The target is a helix-turn-helix domain-containing protein from Bacteroidales.

Target sequence: MEVVIIEKKAFEALLADVATLMGKVNVLSRKCNDRRLSNWLDGEDVCRMLRISPRTLQTLRDNRLIACSQINRKFFYKPEEVERILPLVDCYRPKNET

Starting antibody Fv, with heavy (HC) and light (LC) chains each numbered sequentially: VH: DVKLQESGGGLVQPGGSLKLSCAASGFIFSKFDMSWVRQTPEKRLEWVAYISSDGGNTYYPDTVKGRFTISRDNAKNTLYLQMNSLKEDTAMYYCAREVLDLGHGVILDVWGAGTTVTVSS VL: DIQMTQSPSSLSASLGGKVTITCKASQDIRKYLAWYQHKPGKGPRLLIHYASDLLPGIPSRFSGSGSGRDYSFSISNLEPEDIATYYCLQDYDDFTFGGGTKLEIK

Modelled complex:
Amino acid sequence: MEVVIIEKKAFEALLADVATLMGKVNVLSRKCNDRRLSNWLDGEDVCRMLRISPRTLQTLRDNRLIACSQINRKFFYKPEEVERILPLVDCYRPKNET
Amino acid sequence: DVKLQESGGGLVQPGGSLKLSCAASGFIFSKFDMSWVRQTPEKRLEWVAYISSDGGNTYYPDTVKGRFTISRDNAKNTLYLQMNSLKEDTAMYYCAREVLDLGHGVILDVWGAGTTVTVSS
Amino acid sequence: DIQMTQSPSSLSASLGGKVTITCKASQDIRKYLAWYQHKPGKGPRLLIHYASDLLPGIPSRFSGSGSGRDYSFSISNLEPEDIATYYCLQDYDDFTFGGGTKLEIK
């Protein structure tokens, strides 16, 4: 069996470095979670931007025609998905509703 | 010609079960969401079930949730409604095709002629 | 659920005349409203969607209008084939129907 002998001060410095790294990982993890949600749109936003009904958005979602993520019972959408669909909605928009 | 034809209606006792069918022709059935709508004896129309085009999503109003099950067989171009624990469910039952007119809404553009379900004690 | 109040519940009118039916929604439905004709022994027939847009093949004597919560449907130059029950449907959210209007021609 192999044993390693480490100076007490060196061991305490290593523990301090690990604690520092853990703190940095926690800060980055929180920033990633906040970033992930800060850019996302809810269904009301999507309906307003695309000028569609909630029922239409349900059809798009249920047929996988718009990508979304569900958190609890609420759906969220990336802005790039809205931009991808917007030209299709513009093609079908009634003449008198501009 | 786009056509929907319901079948399987009949007389059932309270608490009984019945399975309705809806045969589709003249369109690519697997590309369309479908709904069941019923007309009560009072002539009111009530939506009772929805199914997405691939069958992966279903929705029901509270009045039938847990008792009715909508399903589809896209290989047979057939829509189904399994109705269990029947009670105040006497109505004419219609299947209807849903069409997305993006920007103009989701509409029930084609309906069958209906099949009658009578629940009598 | 969005409640649809349809008026009147029944109508009687003369051939060649004009009738108007109204639907009021319990909230703003942004013109997501359709009108159906229903005759006994047949399925409902879609006439108008998005408040005012006639479907292909529907005669121009049928018309619809409205916005917000208040919607109207009219039939001009009434014909015997127009004897039916008419329903509005909101498709803004989960489908709900008006109570219907039975049209008779005297």

All structures and effects on binding come from computer prediction rather than measurement.

The first variant changes the binder by LC Y32→K. What follows for predicted binding is impairment. In the starting template, this CDR-L1 tyrosine hydrogen-bonds to the backbone of target R51 and lies against I52 and S53. The lysine variant cannot be placed reliably, so its contacts are unknown. A flexible chain is probably a poor substitute for a flat ring along this loop. The template stays.

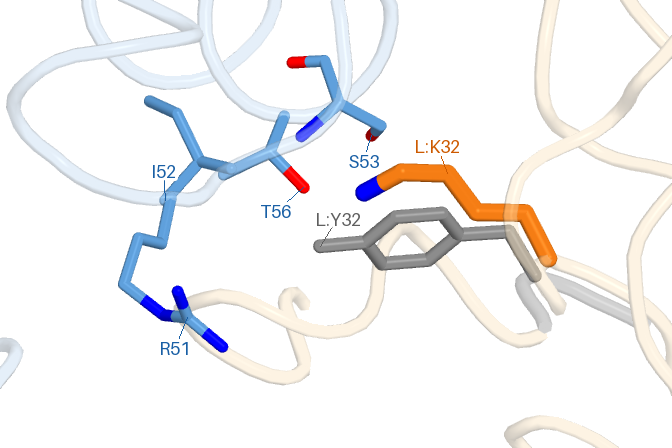
LC Y32→K laid onto the template's pose near target R51, I52 and S53, with the old side chain gray, the new one orange and target residues blue. In every panel, a dashed line is a polar contact in that particular model; some don't hold up in repeat predictions, and the text doesn't count them.

With HC L100→F and HC V106→F, engagement with the target likely fades. Both sit in CDR-H3, where L100 rests on target T56 and T59, and V106 on R55 and T56. No dependable pose emerges for the variant. Two rings may crowd this helix face, though neither can be blamed individually. Both edits are dropped.

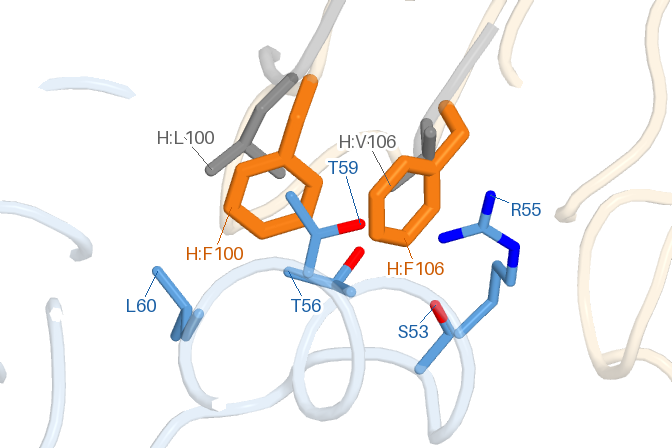
HC L100→F and V106→F laid onto the template's pose near target R55, T56 and T59.

What LC Y32→R does is reduce predicted binding. Again the pose is uncertain. Arginine can donate hydrogen bonds, but it may not reproduce the ring's fit against target I52 and S53, and it brings positive charge near R51. Tyrosine stays.

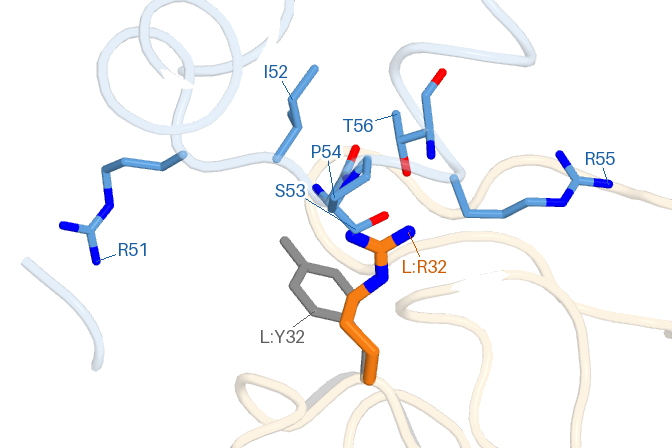
LC Y32→R laid onto the template's pose near target R51, I52 and S53.

The variant with HC S52→N and HC H104→L is predicted to bind more tightly than the template. In CDR-H2, serine only grazes target D62 and N63, whereas the longer asparagine hydrogen-bonds to the D62 backbone and to N63. In CDR-H3, histidine's bond to the target Y92 backbone and its contact with P94 give way to leucine lying against R93, whose backbone or side chain gains a hydrogen bond from the backbone of HC G103. Either site could supply the gain, and both edits enter the template.

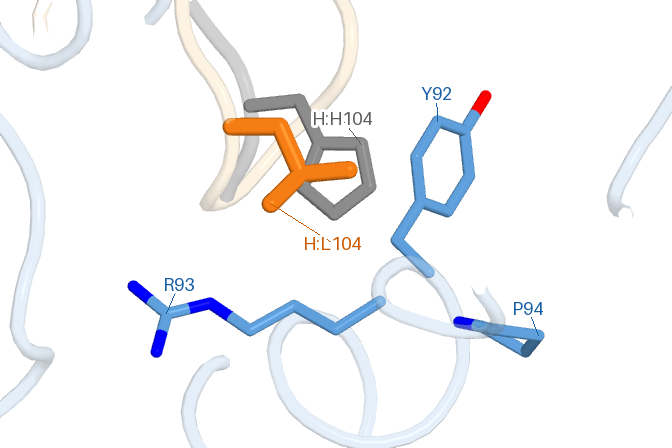
HC H104→L beside target Y92, R93 and P94.

Set against this template, the variant with HC S53→I and LC D93→E shows superior predicted binding. HC S53 hydrogen-bonds to target N63; isoleucine bonds to it through the backbone and adds side-chain packing. LC position 93, in CDR-L3, only skims target R55 with either acid, and LC F95 loses its packing against R55. The added surface against N63 is a plausible cause, but it is not tested alone. Both edits carry forward.

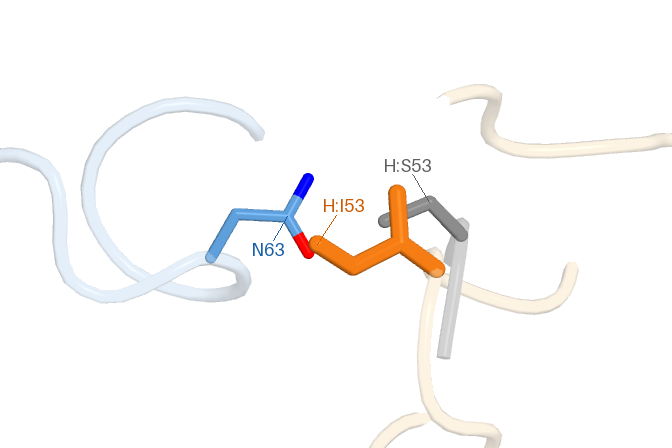
HC S53→I beside target N63.

Where HC L100→I is made, predicted affinity slips. Leucine here reaches target T56, T59 and L60, while isoleucine keeps only T59. HC V106 gains contact with T56, but LC R30 loses a hydrogen bond to the target I52 backbone. The two side chains are isomers, so shape seems to matter: branching nearer the backbone covers less of the helix. Leucine is retained.

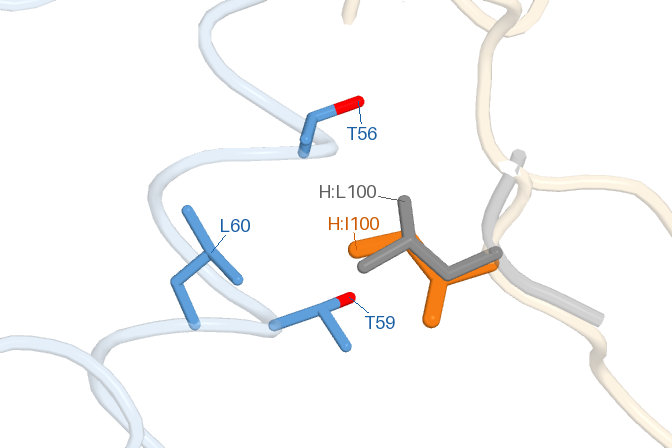
HC L100→I beside target T56, T59 and L60.

Next come HC D33→H and HC G103→K. What follows for predicted binding is severe impairment, with no trustworthy pose. In the template, D33 of CDR-H1 hydrogen-bonds to target N63, and G103 lies close to R51, I52, V89 and R93. A ring could disrupt that bond, or lysine could be crowded and repelled between the arginines. Neither edit is kept.

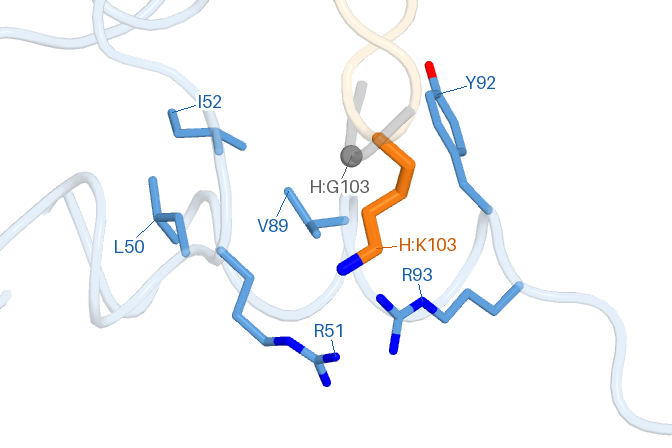
HC G103→K among target R51, I52, V89 and R93.

With LC Y32→R and LC F95→A, engagement likely fades sharply. This time the arginine can be placed: it keeps the bond to the target R51 backbone and the contact with S53, but loses I52. Alanine gives up phenylalanine's light touch on target R55, and HC I53 loses its backbone bond to N63. The edits cannot be separated here, but preserving the R51 bond is apparently not enough. The template is unchanged.

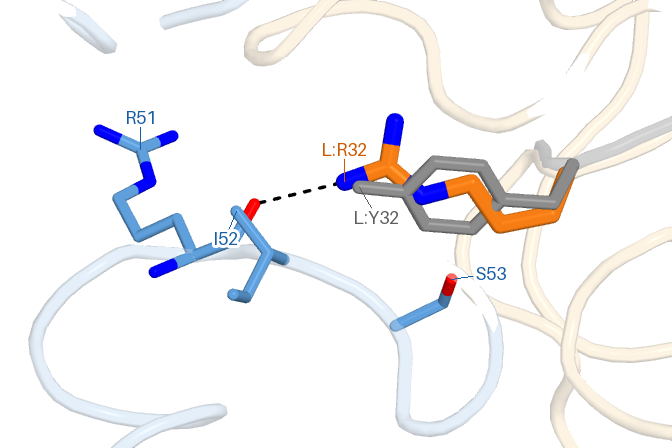
LC Y32→R beside target R51, I52 and S53.

What HC N52→Q and LC R30→P do together is greatly reduce predicted binding. The template's N52 bonds to target N63 and the D62 backbone, and its R30 to the I52 backbone. The variant has no reliable pose. Glutamine may overshoot its partners, while proline cannot donate a hydrogen bond and may distort CDR-L1. Both are discarded.

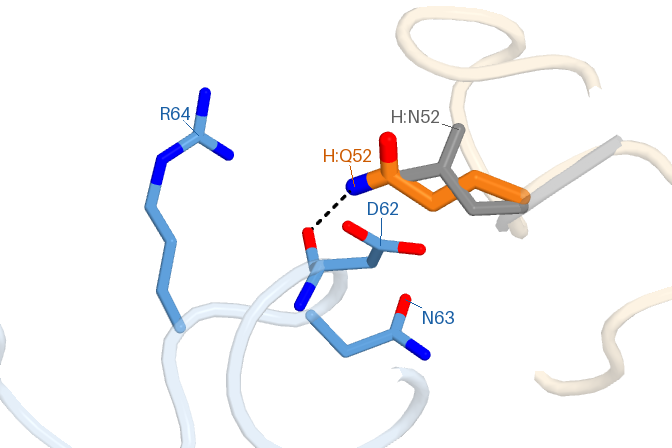
HC N52→Q near target D62, N63 and R64.

The HC D33→N variant is predicted to bind more tightly than the template. Either residue hydrogen-bonds to target N63, but the surroundings shift. HC Y50 gains a bond to target D62, HC N52 settles against D62, and HC E98 gains a bond to T59, while HC N52 and I53 lose their bonds to N63. Removing a negative charge near target D62 may favor this arrangement. This becomes the template.

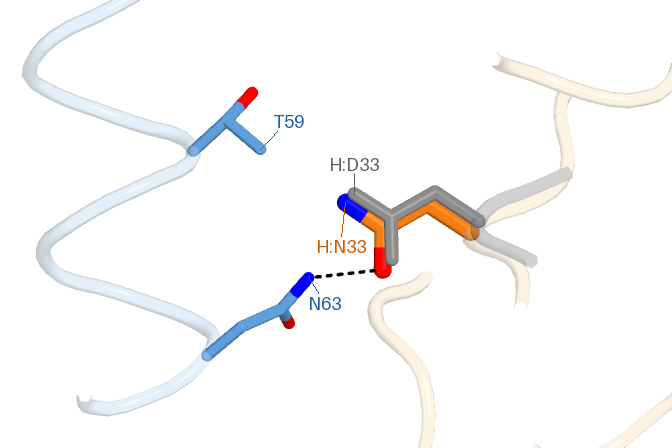
HC D33→N beside target T59 and N63.

Compared with it, the HC L102→W variant is about indistinguishable in predicted binding. Leucine in CDR-H3 fills a hydrophobic patch of target L60, L88, V89 and Y92. Tryptophan keeps all but Y92 and adds a backbone bond to T56. HC Y50 gains packing against target D62, while HC G103 loses its bond to R93. Gains and losses seem to cancel, and leucine stays.

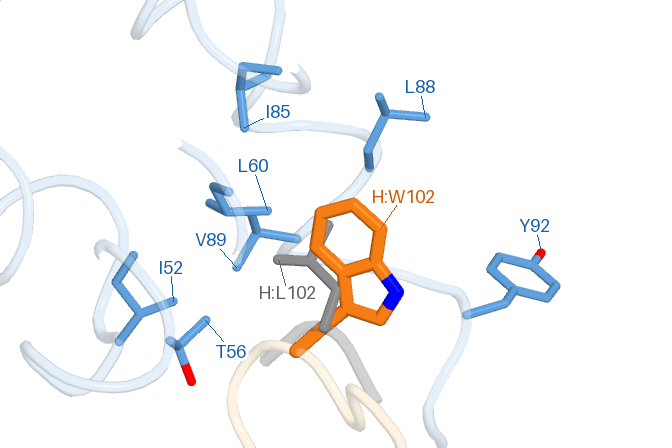
HC L102→W beside target T56, L60, L88, V89 and Y92.

Where LC Y32→N and LC D91→E are made, predicted affinity slips. Tyrosine now bonds to target R93 and the backbones of R51 and S53, besides covering I52 and S53. The short asparagine only brushes S53. LC position 91 remains marginal to target S53 and R55, although LC Y92 gains contact with S53. Losing the ring is the likelier cause, consistent with the earlier replacements. Neither edit carries forward.

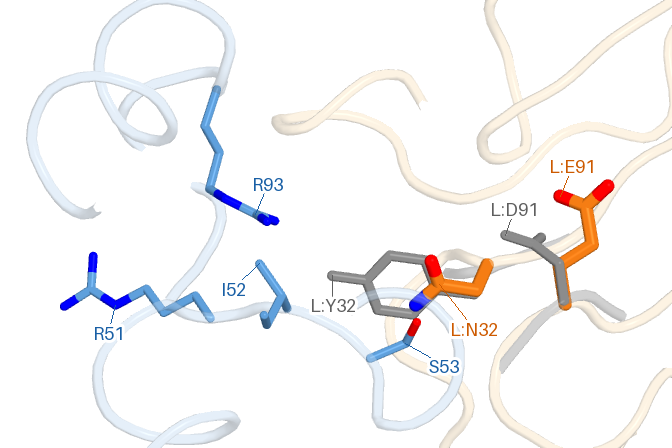
LC Y32→N and D91→E, with target R51, I52, S53 and R93.

Now the binder is changed by HC L104→E and HC G105→N. What follows for predicted binding is strong impairment, and the pose becomes uncertain. The template's L104 only skirts target Y92, R93 and P94, and G105 skirts T56, so lost contacts explain little. CDR-H3 may need glycine's flexibility, or may tolerate the added charge poorly. The template stands.

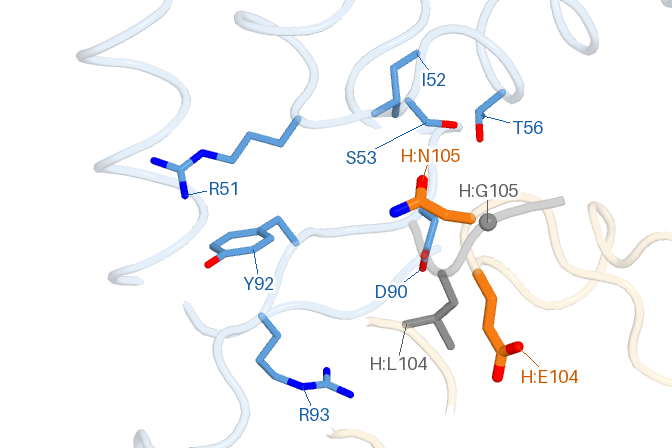
HC L104→E and G105→N, with target T56, Y92 and R93.

With HC Y59→F and HC L100→H, engagement likely fades markedly. Y59 of CDR-H2 lies against target Q58 and D62 and bonds to D62; phenylalanine lacks the hydroxyl and makes no lasting contact. Histidine keeps target T59 but loses T56, as isoleucine did. HC E98 also loses its bond to T59, and new bonds from HC N52 to target N63 and HC N57 to the D62 backbone do not compensate. Either edit could be responsible, and both are dropped.

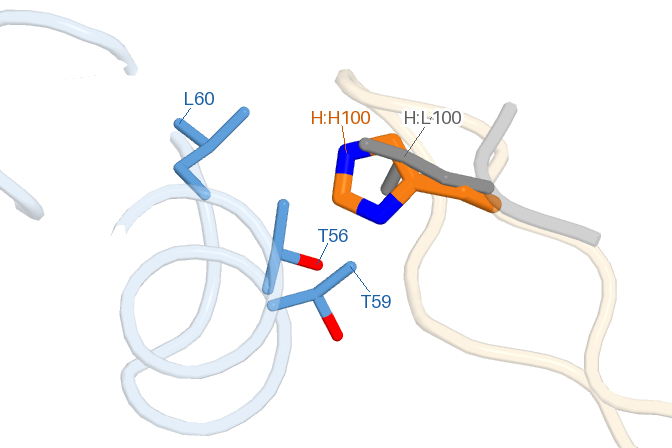
HC L100→H beside target T56, T59 and L60.

What HC N33→D and HC L104→H do, in restoring two starting residues, is reduce predicted binding. Aspartate still bonds to target N63, and histidine rests on P94, which leucine only grazes. HC N52 regains its bond to N63 but loses packing against D62, and the bond from HC E98 to target T59 disappears. This undoes part of the shift seen with N33, so position 33 may suffice to explain the loss. The template keeps N33 and L104.

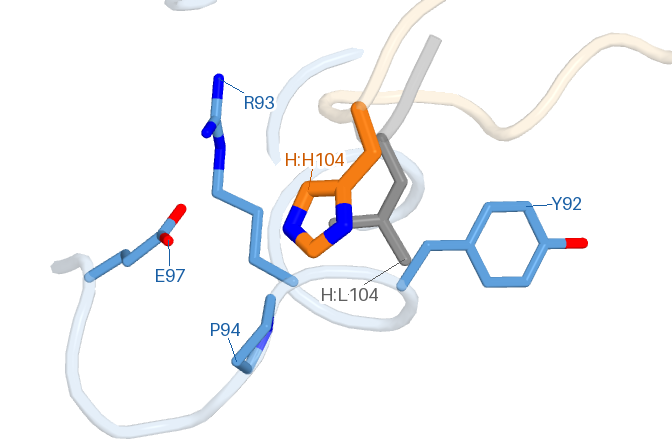
HC L104→H beside target Y92, R93 and P94.

The variant with LC S52→R and LC Y92→R is predicted to bind less tightly than the template. LC position 52, in CDR-L2, makes no stable contact either way. At position 92, in CDR-L3, arginine preserves both the packing against target P54 and the backbone-to-backbone bond with R55. The contacts do not explain the loss, though extra positive charge near target R55 might. Neither edit is kept.

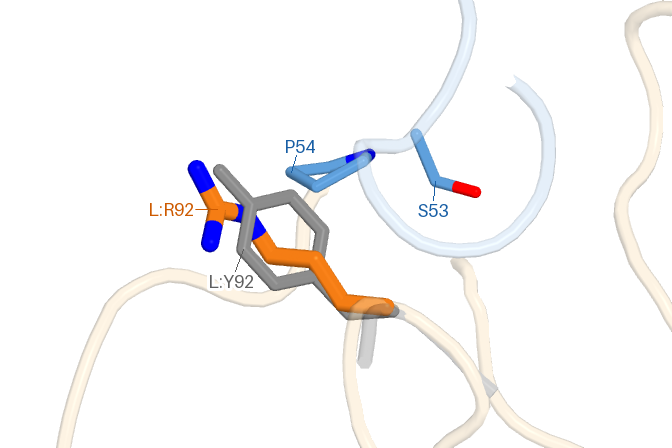
LC Y92→R beside target S53 and P54.

Set against the template, the HC D101→R variant shows superior predicted binding. Aspartate only grazes target Y92, and arginine makes no persistent contact, so no direct interaction accounts for the gain. An effect on CDR-H3 shape or longer-range electrostatics is possible. The edit is kept.

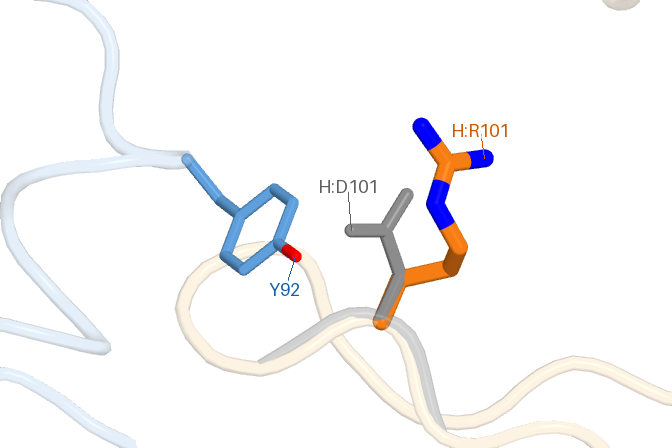
HC D101→R near target Y92.

This variant is the best overall, carrying HC D33→N, S52→N, S53→I, D101→R and H104→L, plus LC D93→E. Its predicted binding is far better than the starting design's, and its modelled interface is moderately confident.

Final sequence: VH: DVKLQESGGGLVQPGGSLKLSCAASGFIFSKFNMSWVRQTPEKRLEWVAYINIDGGNTYYPDTVKGRFTISRDNAKNTLYLQMNSLKEDTAMYYCAREVLRLGLGVILDVWGAGTTVTVSS VL: DIQMTQSPSSLSASLGGKVTITCKASQDIRKYLAWYQHKPGKGPRLLIHYASDLLPGIPSRFSGSGSGRDYSFSISNLEPEDIATYYCLQDYEDFTFGGGTKLEIK

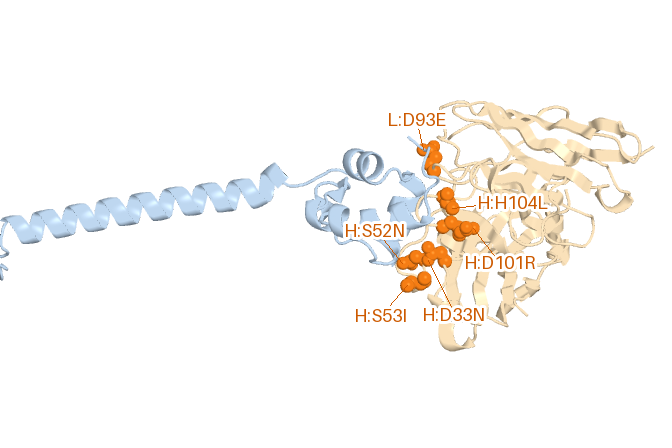
The whole final complex, with the target pale blue, the binder pale orange and side chains that differ from the start as orange spheres.

Against the target helix from P54 to N63, the predictions favor close-fitting aliphatic residues surrounded by polar partners. HC L100 covers target T56 and T59, HC V106 meets R55, and HC E98 forms a salt bridge with R55 and a hydrogen bond with T59. Around target D62 and N63, they favor neutral amides at HC 33 and 52 and tyrosine hydroxyls at HC 50 and 59, with HC I53 against N63 and HC D54 pairing with R64. The patch of target L60, L88, V89 and Y92 suits a hydrophobic residue at HC 102, where tryptophan offers no advantage over leucine. The target loop from R51 to S53 is best served by tyrosine at LC 32. Arginine is favored over aspartate at HC 101, for unclear reasons.

The predictions argue against lysine or arginine at LC 32, isoleucine at HC 100 and aspartate at HC 33. Less certainly, since these come from paired edits, they also disfavor asparagine at LC 32, rings at HC 100 and 106, losing the hydroxyl of HC Y59, and replacing the glycines at HC 103 and 105.